# Reshaping a nanobody against a DUF3795 domain-containing protein

The starting design is a nanobody that rests all three binding loops, and part of its framework, against a DUF3795 domain-containing protein.

Target sequence, possibly one domain of the protein: MILTKCGYRCDLCLAYKGNIEKEDKRQILSDGWYKYFGFRIEPKDIMCEGCVSCDNPKLIDDNCPVRPCVISKDIKNCAYCGEYVCEKLLQRIVDYDEKINFDHSNIPGEDYENIVKPYESKKRLEEIRKRITRR

Starting nanobody: EVQLVESGGGLVQPGGSLRLSCAASGYPFYGLFFGWYRQAPGKGREFVAAINTNGITAYADSVKGRFTISRDNSKNTVYLQMNSLRAEDTAVYYCAAYPPLIRGDRYWGQGTQVTVSS

Structure prediction before any mutation:
Amino acid sequence: MILTKCGYRCDLCLAYKGNIEKEDKRQILSDGWYKYFGFRIEPKDIMCEGCVSCDNPKLIDDNCPVRPCVISKDIKNCAYCGEYVCEKLLQRIVDYDEKINFDHSNIPGEDYENIVKPYESKKRLEEIRKRITRR
Amino acid sequence: EVQLVESGGGLVQPGGSLRLSCAASGYPFYGLFFGWYRQAPGKGREFVAAINTNGITAYADSVKGRFTISRDNSKNTVYLQMNSLRAEDTAVYYCAAYPPLIRGDRYWGQGTQVTVSS
């Protein structure tokens, strides 16, 4: 499991370098990002090294406000921050919202696994916070 | 390409209320983050409020308890309800949006003037 600083799962993300090298599914990802999030990156331009891999990784989002903040605070991820769900983290929270008015009410299982699940950061961060404050 | 059009600004007395609207088009509305920012003359643009795709909000400390951001996905519109207005709330208010997962260009509206004066 490769958990990012904002709670994404690189090991589940089809843009992750390790996943591309195992089986290239970037066309599925390009189409899925367009379908569920409304943006498109051509498959040949999709590659992410993961925000926790090294000091200067190549990232899909090279303007992320969370990564510099987490690094400056010297914490593992946003679950460890006292200002949990600040403006910066809110910009990265994209957990699926079944209230969306486009035909996403019943997501096919393959689309959920490939396109939605990798980015469900809020539920993951909250699970970690419960463990930290388990008393 | 995202297009944002603000409305609802105007002149109001201290203690009064206004409701700003931001109509969005040109991108799937459900997939956008929205924020309200404001800029007083001679100052930089400052954060006011934000709302994500599933309705989670954040506010600047200076407006907590007085301002409420909301979204109506059926109308492709984001709102800022401003209550208990003060002179220091006088500014041009801008709606901003950006797509999730990647932060390319942030899209901005034209701005709507809010003036709080006796």
């Amino acid at each position: 499991m490769i958990l990012t600083k904002c709670g994404y799962r690189c090991d589940l993300c089809l843009a992750y370098k390790g996943n591309i090298e195992k089986e290239d599914k970037r066309q599925i990802l390009s189409d899925g990002w367009y379908k569920y999030f409304g943006f498109r990156i051509e498959p040949k331009d999709i590659m992410c090294e993961g925000c926790v891999s090294c000091d200067n990784p190549k990232l899909i989002d090279d303007n992320c406000p969370v990564r510099p903040c987490v690094i400056s605070k010297d914490i593992k991820n946003c679950a460890y921050c006292g200002e949990y769900v600040c403006e910066k983290l809110l910009q990265r929270i994209v957990d699926y919202d079944e209230k969306i008015n486009f035909d996403h009410s019943n997501i096919p299982g393959e689309d959920y696994e490939n396109i939605v699940k990798p980015y469900e950061s809020k539920k993951r961060l909250e699970e970690i916070r419960k463990r930290i404050t388990r008393r | 390409e995202v297009q944002l059009v603000e409305s609802g600004g105007g002149l109001v007395q201290p203690g009064g209320s206004l409701r700003l609207s931001c109509a969005a088009s040109g991108y799937p509305f459900y997939g956008l983050f929205f924020g309200w920012y404001r800029q007083a003359p001679g100052k930089g643009r400052e954060f006011v409020a934000a709302i994500n795709t599933n309705g989670i909000t954040a506010y600047a400390d200076s407006v907590k308890g007085r301002f409420t951001i909301s979204r109506d996905n059926s109308k492709n519109t984001v709102y800022l309800q401003m209550n208990s207005l003060r002179a220091e709330d006088t500014a041009v208010y801008y709606c901003a949006a950006y797509p999730p997962l990647i932060r390319g260009d942030r899209y901005w509206g034209q701005g709507t003037q809010v003036t709080v004066s006796s």

CDR1 lies along the target's Gly38 and Phe39, CDR2 covers target Leu90, and the framework meets target Glu87. CDR3 sets its Leu101 among the target's aromatic Tyr8, Trp33, Phe37, Phe39 and Tyr119.

Every structure here, and every gain, loss or tie, is a computed estimate, not a measurement. Numbering is sequential along each chain and follows no antibody scheme. Mutations are always in the nanobody and are made on the template, the best design so far.

## Trial 1

Tyr27 hydrogen-bonds to the target backbone from Phe37 to Phe39, and Ile102 touches target Phe39 and Ile41. What follows from Tyr27 to Ile with Ile102 to Phe?

Prediction: The pair is predicted to be harmless, and the template stays. Ile27 makes no lasting contact, while Phe102 reaches target Trp33, Phe39, Ile60 and Asp61. Losses and gains may cancel.

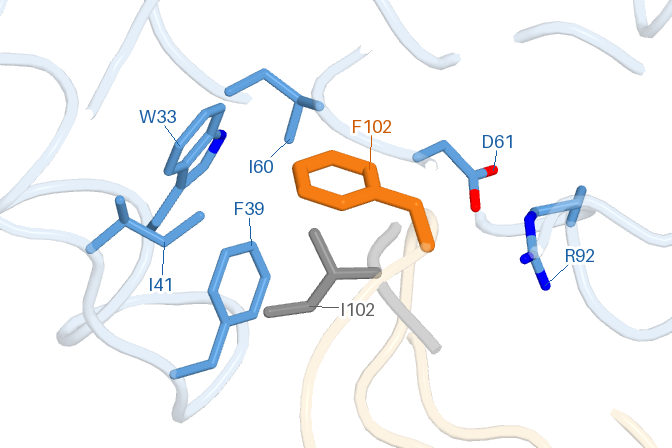
Ile102 to Phe, with the old side chain gray, the new one orange, and target residues including Trp33, Phe39 and Ile60 blue. The close-ups each come from a single predicted structure, whose polar contacts are dashed; only those that persist from model to model count as bonds in the text.

## Trial 2

Tyr30 bonds to the backbone of target Lys35, and Leu101 occupies the aromatic cluster. How do Tyr30 to Ser and Leu101 to Ile fare?

Prediction: They are predicted to impair binding. No reliable pose emerges, so contacts cannot explain why.

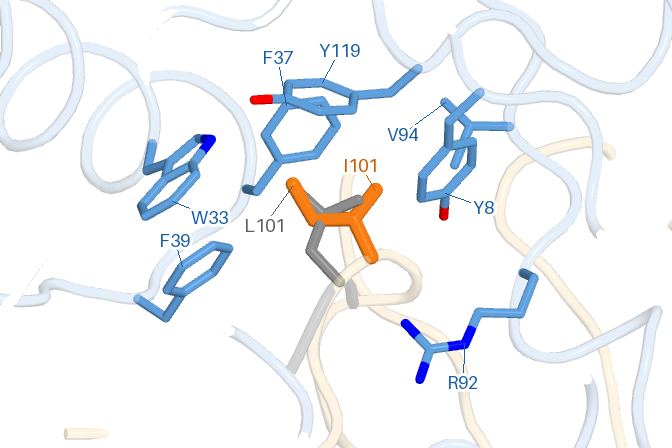
Leu101 to Ile among target Tyr8, Trp33, Phe37 and Tyr119.

## Trial 3

Phe33 lies against target Leu90, Gln91, Ile93 and Val94, while Thr53 only grazes the surface. What about Phe33 to Tyr with Thr53 to Ile?

Prediction: This design comes out ahead in the prediction and becomes the template. Tyr33 hydrogen-bonds to target Glu87, and Ile53 meets target Val94. Either the added hydroxyl or the hydrophobic contact could be responsible.

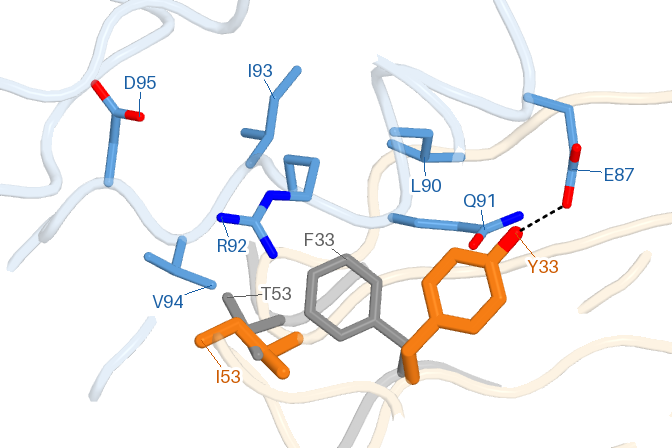
Phe33 to Tyr and Thr53 to Ile near target Glu87, Leu90 and Val94.

## Trial 4

Leu101 contacts target Tyr8, Phe37, Phe39 and Tyr119, and its backbone bonds to target Arg92. What does Leu101 to Thr do?

Prediction: It is predicted to be harmful. Thr101 touches only target Phe37 and Val94. A shorter, more polar side chain probably fills the aromatic pocket poorly.

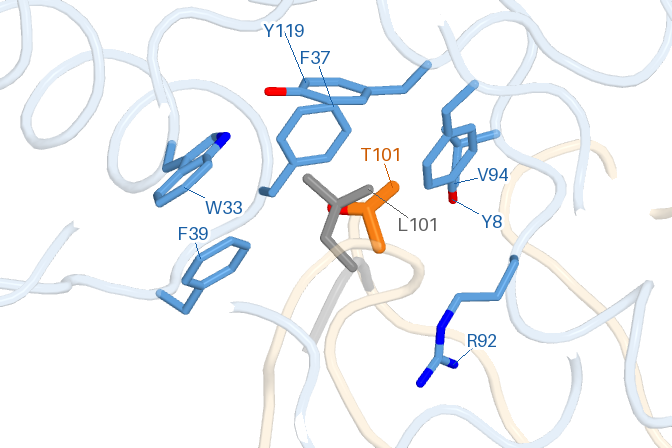
Leu101 to Thr beside target Phe37, Phe39 and Val94.

## Trial 5

Asn54 bonds to the backbone of target Asp95, and Ile56 rests on target Leu90 and Lys122. Where do Asn54 to Glu and Ile56 to Met lead?

Prediction: The pair comes out behind in the prediction. Glu54 forms a salt bridge with target Lys122 but approaches the negative target Asp97, while Met56 adds target Val85 and Ile93. The pose shifts, costing nanobody Asn52 and Ile53 contacts. Charge repulsion may contribute.

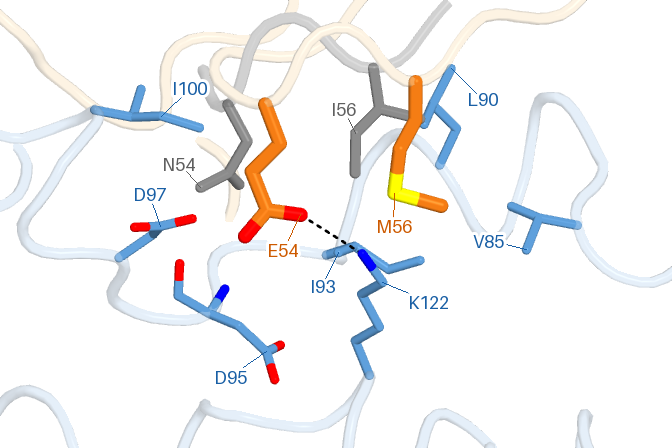
Asn54 to Glu and Ile56 to Met near target Leu90, Asp97 and Lys122.

## Trial 6

Tyr30 now touches target Asp103, and Ile102 target Phe39. What happens with Tyr30 to Ile and Ile102 to Leu?

Prediction: Together they are predicted to impair binding. Ile30 meets target Asn101, and Leu102 trades target Phe39 for Trp33, Ile60 and Asp61. Leaving that ring may matter, but neither mutation is isolated.

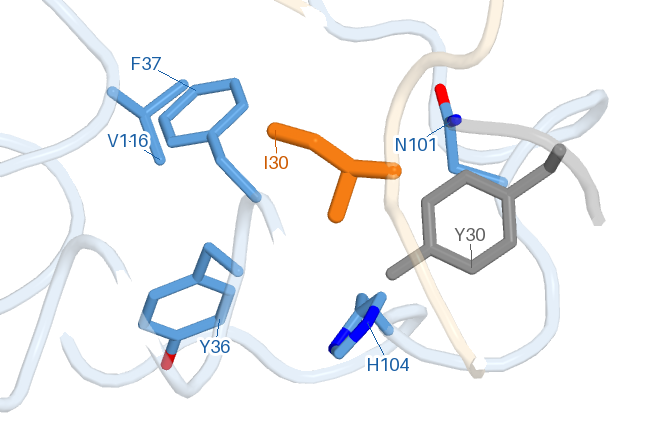
Tyr30 to Ile near target Tyr36 and Asn101, with the old binder overlaid on the new pose.

## Trial 7

Ile56 touches target Leu90 and Lys122, and Tyr98 hydrogen-bonds to target Gln91. How do Ile56 to Leu and Tyr98 to His compare?

Prediction: They are predicted to improve binding, and both enter the template. Leu56 adds target Ile93, the smaller His98 keeps the hydrogen bond, and nanobody Leu101 gains target Trp33 and Val94. The loops may be settling more snugly.

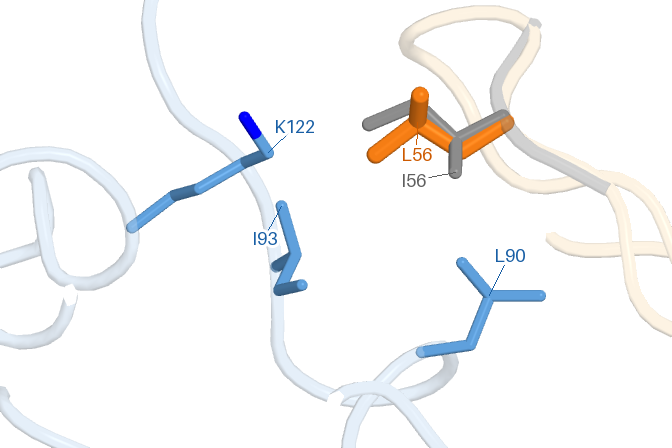
Ile56 to Leu against target Leu90, Ile93 and Lys122.

## Trial 8

Asn52 bonds to the target backbone at Leu90 and Ile93, as Asn54 does at Asp95. What comes of Asn52 to Ile with Asn54 to Lys?

Prediction: The combination is predicted to be harmful. Ile52 touches target Leu90 and Tyr96, but its side chain cannot hydrogen-bond, and Lys54 merely brushes target Glu98. CDR2 plausibly loses its polar anchoring.

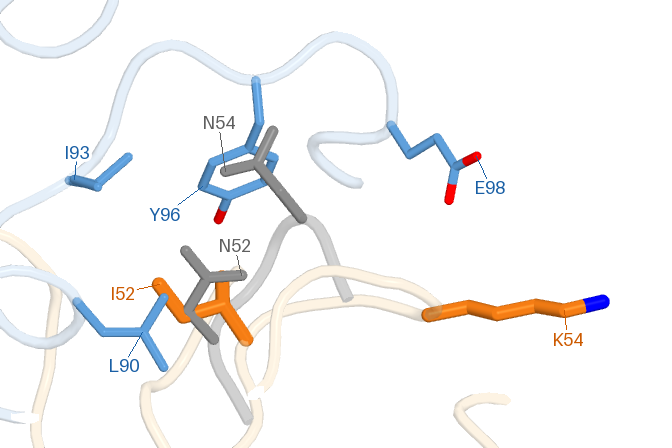
Asn52 to Ile and Asn54 to Lys near target Leu90, Tyr96 and Glu98, with the old binder overlaid on the new pose.

## Trial 9

Besides its hydrogen bond, Asn54 leans on target Val94. What does Asn54 to Lys do alone?

Prediction: It comes out behind in the prediction. Lys54 still bonds to the backbone of target Asp95 but leaves target Val94 and meets Tyr96. A long, charged side chain seems to fit poorly here.

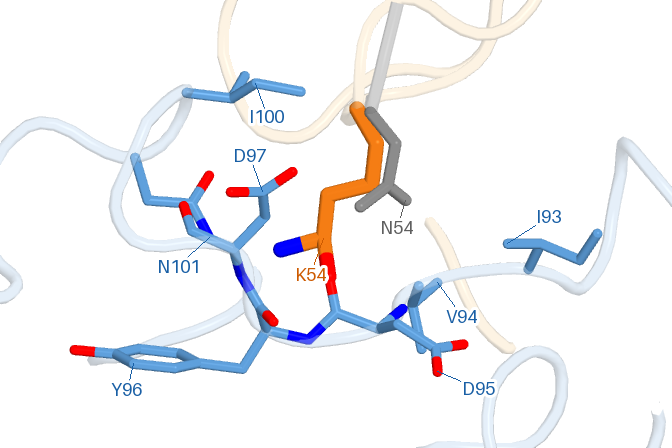
Asn54 to Lys beside target Val94, Asp95 and Tyr96.

## Trial 10

Tyr27 bonds to the target backbone at Phe37 and Phe39, and the backbone of Gly104 bonds to target Asp61 and Asn63. What about Tyr27 to Leu with Gly104 to Ala?

Prediction: These mutations are predicted to impair binding. Neither new residue holds a stable contact. Leucine lacks the hydroxyl, and alanine may disfavor a loop shape that glycine allows.

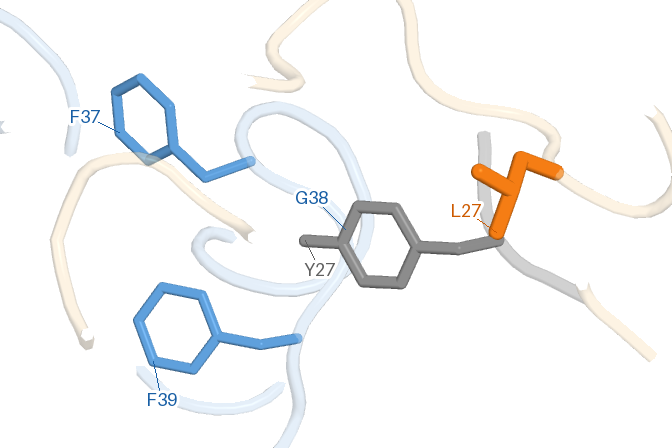
Tyr27 to Leu by target Phe37, Gly38 and Phe39.

## Trial 11

Ile53 sits on target Val94, and Ile102 on target Phe39. How does the reversion Ile53 to Thr fare alongside Ile102 to Leu?

Prediction: In the prediction, it comes out behind. Thr53 scarcely reaches the target. Leu102 again leaves target Phe39, and although it gains other contacts, nanobody Arg103 and Gly104 lose backbone hydrogen bonds. Either site could carry the cost.

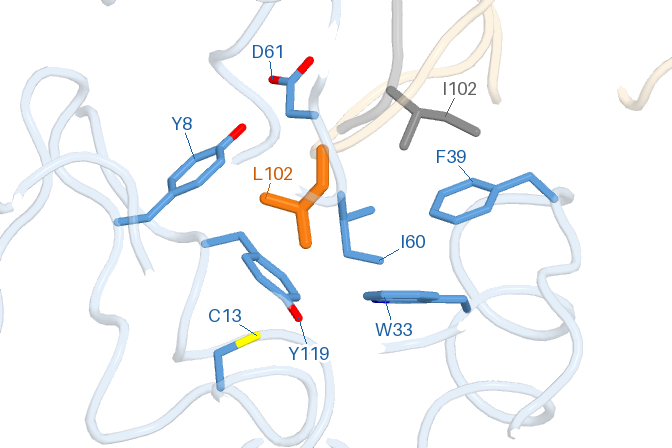
Ile102 to Leu among target Tyr8, Trp33, Ile60 and Asp61.

## Trial 12

Asn54 still contacts target Val94 and bonds to target Asp95. What is the effect of Asn54 to Thr?

Prediction: The two designs come out level in the prediction, so Asn54 stays. Thr54 keeps target Val94 but drops the hydrogen bond, suggesting that being compact and uncharged matters more than that bond.

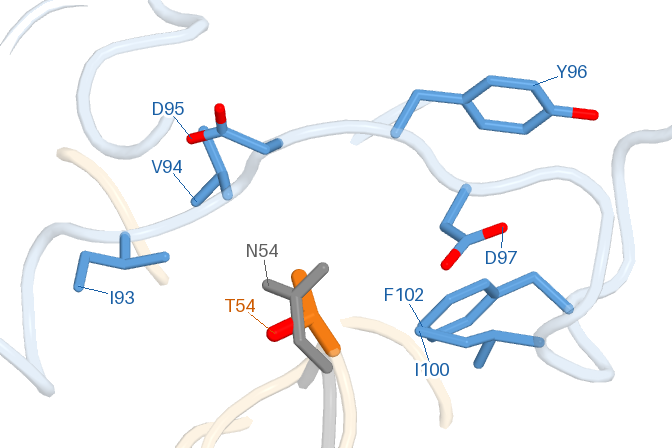
Asn54 to Thr beside target Val94 and Asp95.

## Trial 13

Tyr27 holds the target loop around Gly38, while Asp105 only skims target Asn63. What follows from Tyr27 to Lys and Asp105 to Gly?

Prediction: The pair is predicted to be harmful. Neither replacement stays in touch with the target. Losing the tyrosine's contacts may hurt, or the extra glycine may loosen CDR3.

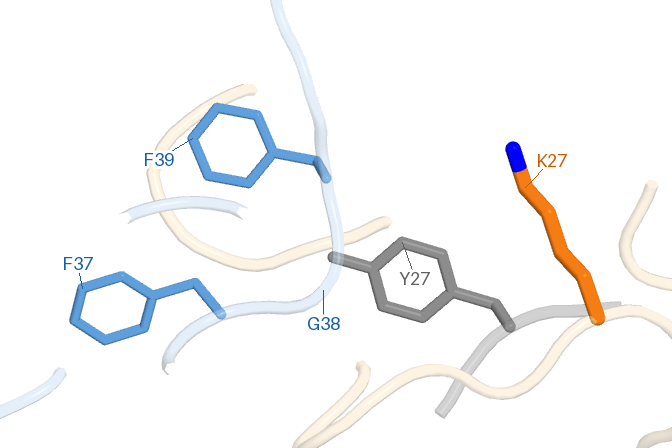
Tyr27 to Lys by target Phe37, Gly38 and Phe39.

## Trial 14

Pro28 grazes target Gly38, and Leu56 covers target Leu90, Ile93 and Lys122. Where do Pro28 to Ile and Leu56 to Val leave the design?

Prediction: It comes out far behind in the prediction. The shorter Val56 loses target Ile93, Ile28 finds no steady partner, and nanobody Tyr27 loses its bonds to target Phe37 and Phe39. Proline may brace CDR1, though the two effects cannot be separated.

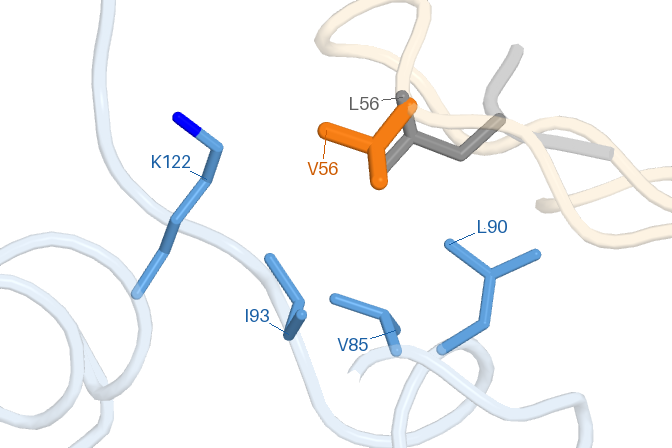
Leu56 to Val against target Leu90, Ile93 and Lys122.

## Trial 15

By now Tyr30 only brushes target Lys35, Tyr36 and Asn101. What does Tyr30 to Ser do alone?

Prediction: It is predicted to be helpful and joins the template. Ser30 has no lasting target contact, while nanobody Arg103 gains target Pro65. The contacts do not clearly explain the gain. The result casts suspicion on Leu101 to Ile in trial 2, although that template differs.

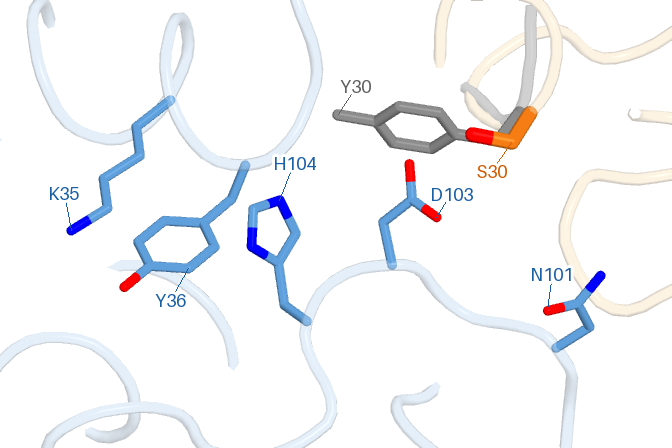
Tyr30 to Ser near target Lys35, Tyr36 and Asn101.

## Trial 16

Ala58 touches target Glu87, and Ile102 touches target Phe39 and Ile60. How do Ala58 to Val and Ile102 to Phe fare?

Prediction: They are predicted to impair binding. Both larger side chains reach more of the target, but nanobody His98 and Arg103 lose hydrogen bonds to target Gln91 and Asp61, respectively. Added bulk may displace these neighbors.

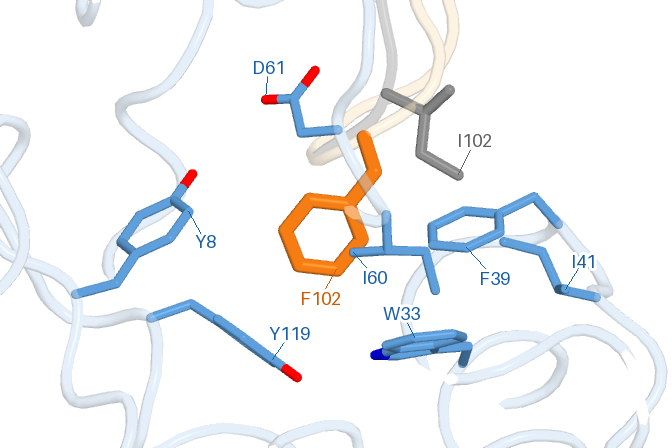
Ile102 to Phe among target Trp33, Phe39, Asp61 and Tyr119.

## Trial 17

With Ile102 still against target Phe39 and Ile60, what does Ile102 to Phe do by itself?

Prediction: It is predicted to be very harmful. Phe102 adds target Trp33 and Asp61, while nanobody Leu101 loses the former and Arg103 its bond to the latter. The ring probably competes with its neighbors. The tie in trial 1 suggests that this cost depends on the surrounding sequence.

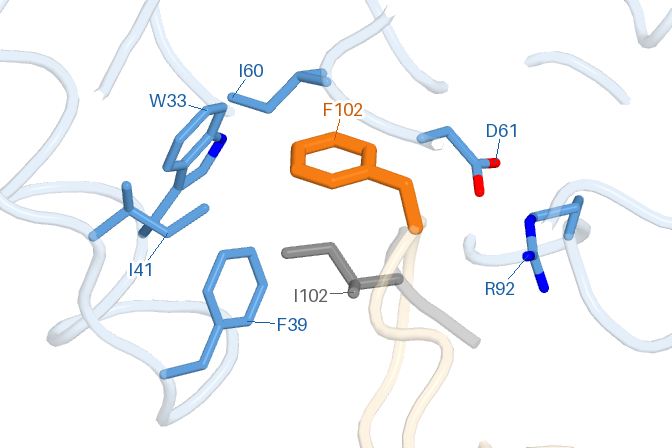
Ile102 to Phe beside target Trp33, Phe39, Ile60 and Asp61.

## Trial 18

His98 hydrogen-bonds to target Gln91, and Ile102 remains on target Phe39 and Ile60. What about His98 to Lys with Ile102 to Phe?

Prediction: This pair comes out behind in the prediction. Lys98 touches target Gln91 without bonding, Phe102 leaves target Phe39, and nanobody Leu101 loses target Trp33 and Arg92. A new salt bridge from nanobody Arg106 to target Glu87 apparently cannot compensate.

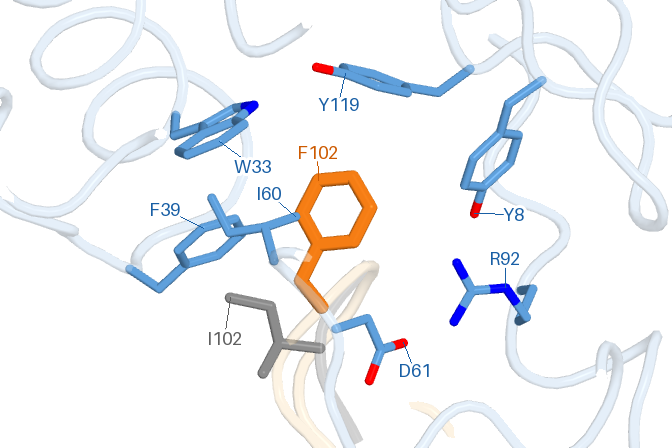
Ile102 to Phe among target Tyr8, Trp33, Ile60 and Tyr119.

## What this target wants from a binder

The best design is the template from trial 15, which carries Tyr30 to Ser, Phe33 to Tyr, Thr53 to Ile, Ile56 to Leu and Tyr98 to His. It comes out far ahead of the start in the prediction, with a confidently modelled interface.

Final nanobody: EVQLVESGGGLVQPGGSLRLSCAASGYPFSGLYFGWYRQAPGKGREFVAAININGLTAYADSVKGRFTISRDNSKNTVYLQMNSLRAEDTAVYYCAAHPPLIRGDRYWGQGTQVTVSS

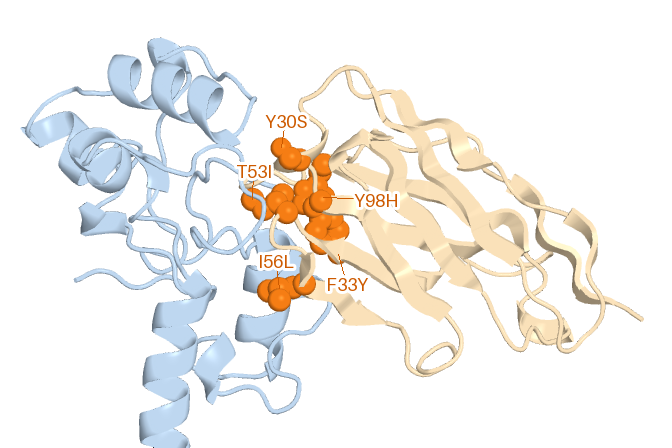
The final complex, with the target pale blue, the binder pale orange and side chains that differ from the start as orange spheres.

In CDR3, the predictions favor Leu101 in the target's aromatic pocket and Ile102 against target Phe39 and Ile60. That arrangement leaves the backbone of nanobody Arg103 and Gly104 free to bond around target Asp61 and Asn63.

Along the target stretch from Leu90 to Asp95, they favor hydrophobic contact from nanobody Tyr33, Ile53 and Leu56, hydrogen bonds from Asn52 and His98, and a compact, uncharged residue at 54. Except at 54, this evidence comes from paired mutations. In CDR1, they favor a small serine at 30 and, less certainly, keeping Tyr27 and Pro28 beside the target's Gly38 loop.

The predictions argue against threonine at 101, long charged side chains at 54 and, in the final template, phenylalanine at 102. A side chain that touches more of this target can still lower predicted binding, so check what its neighbors lose.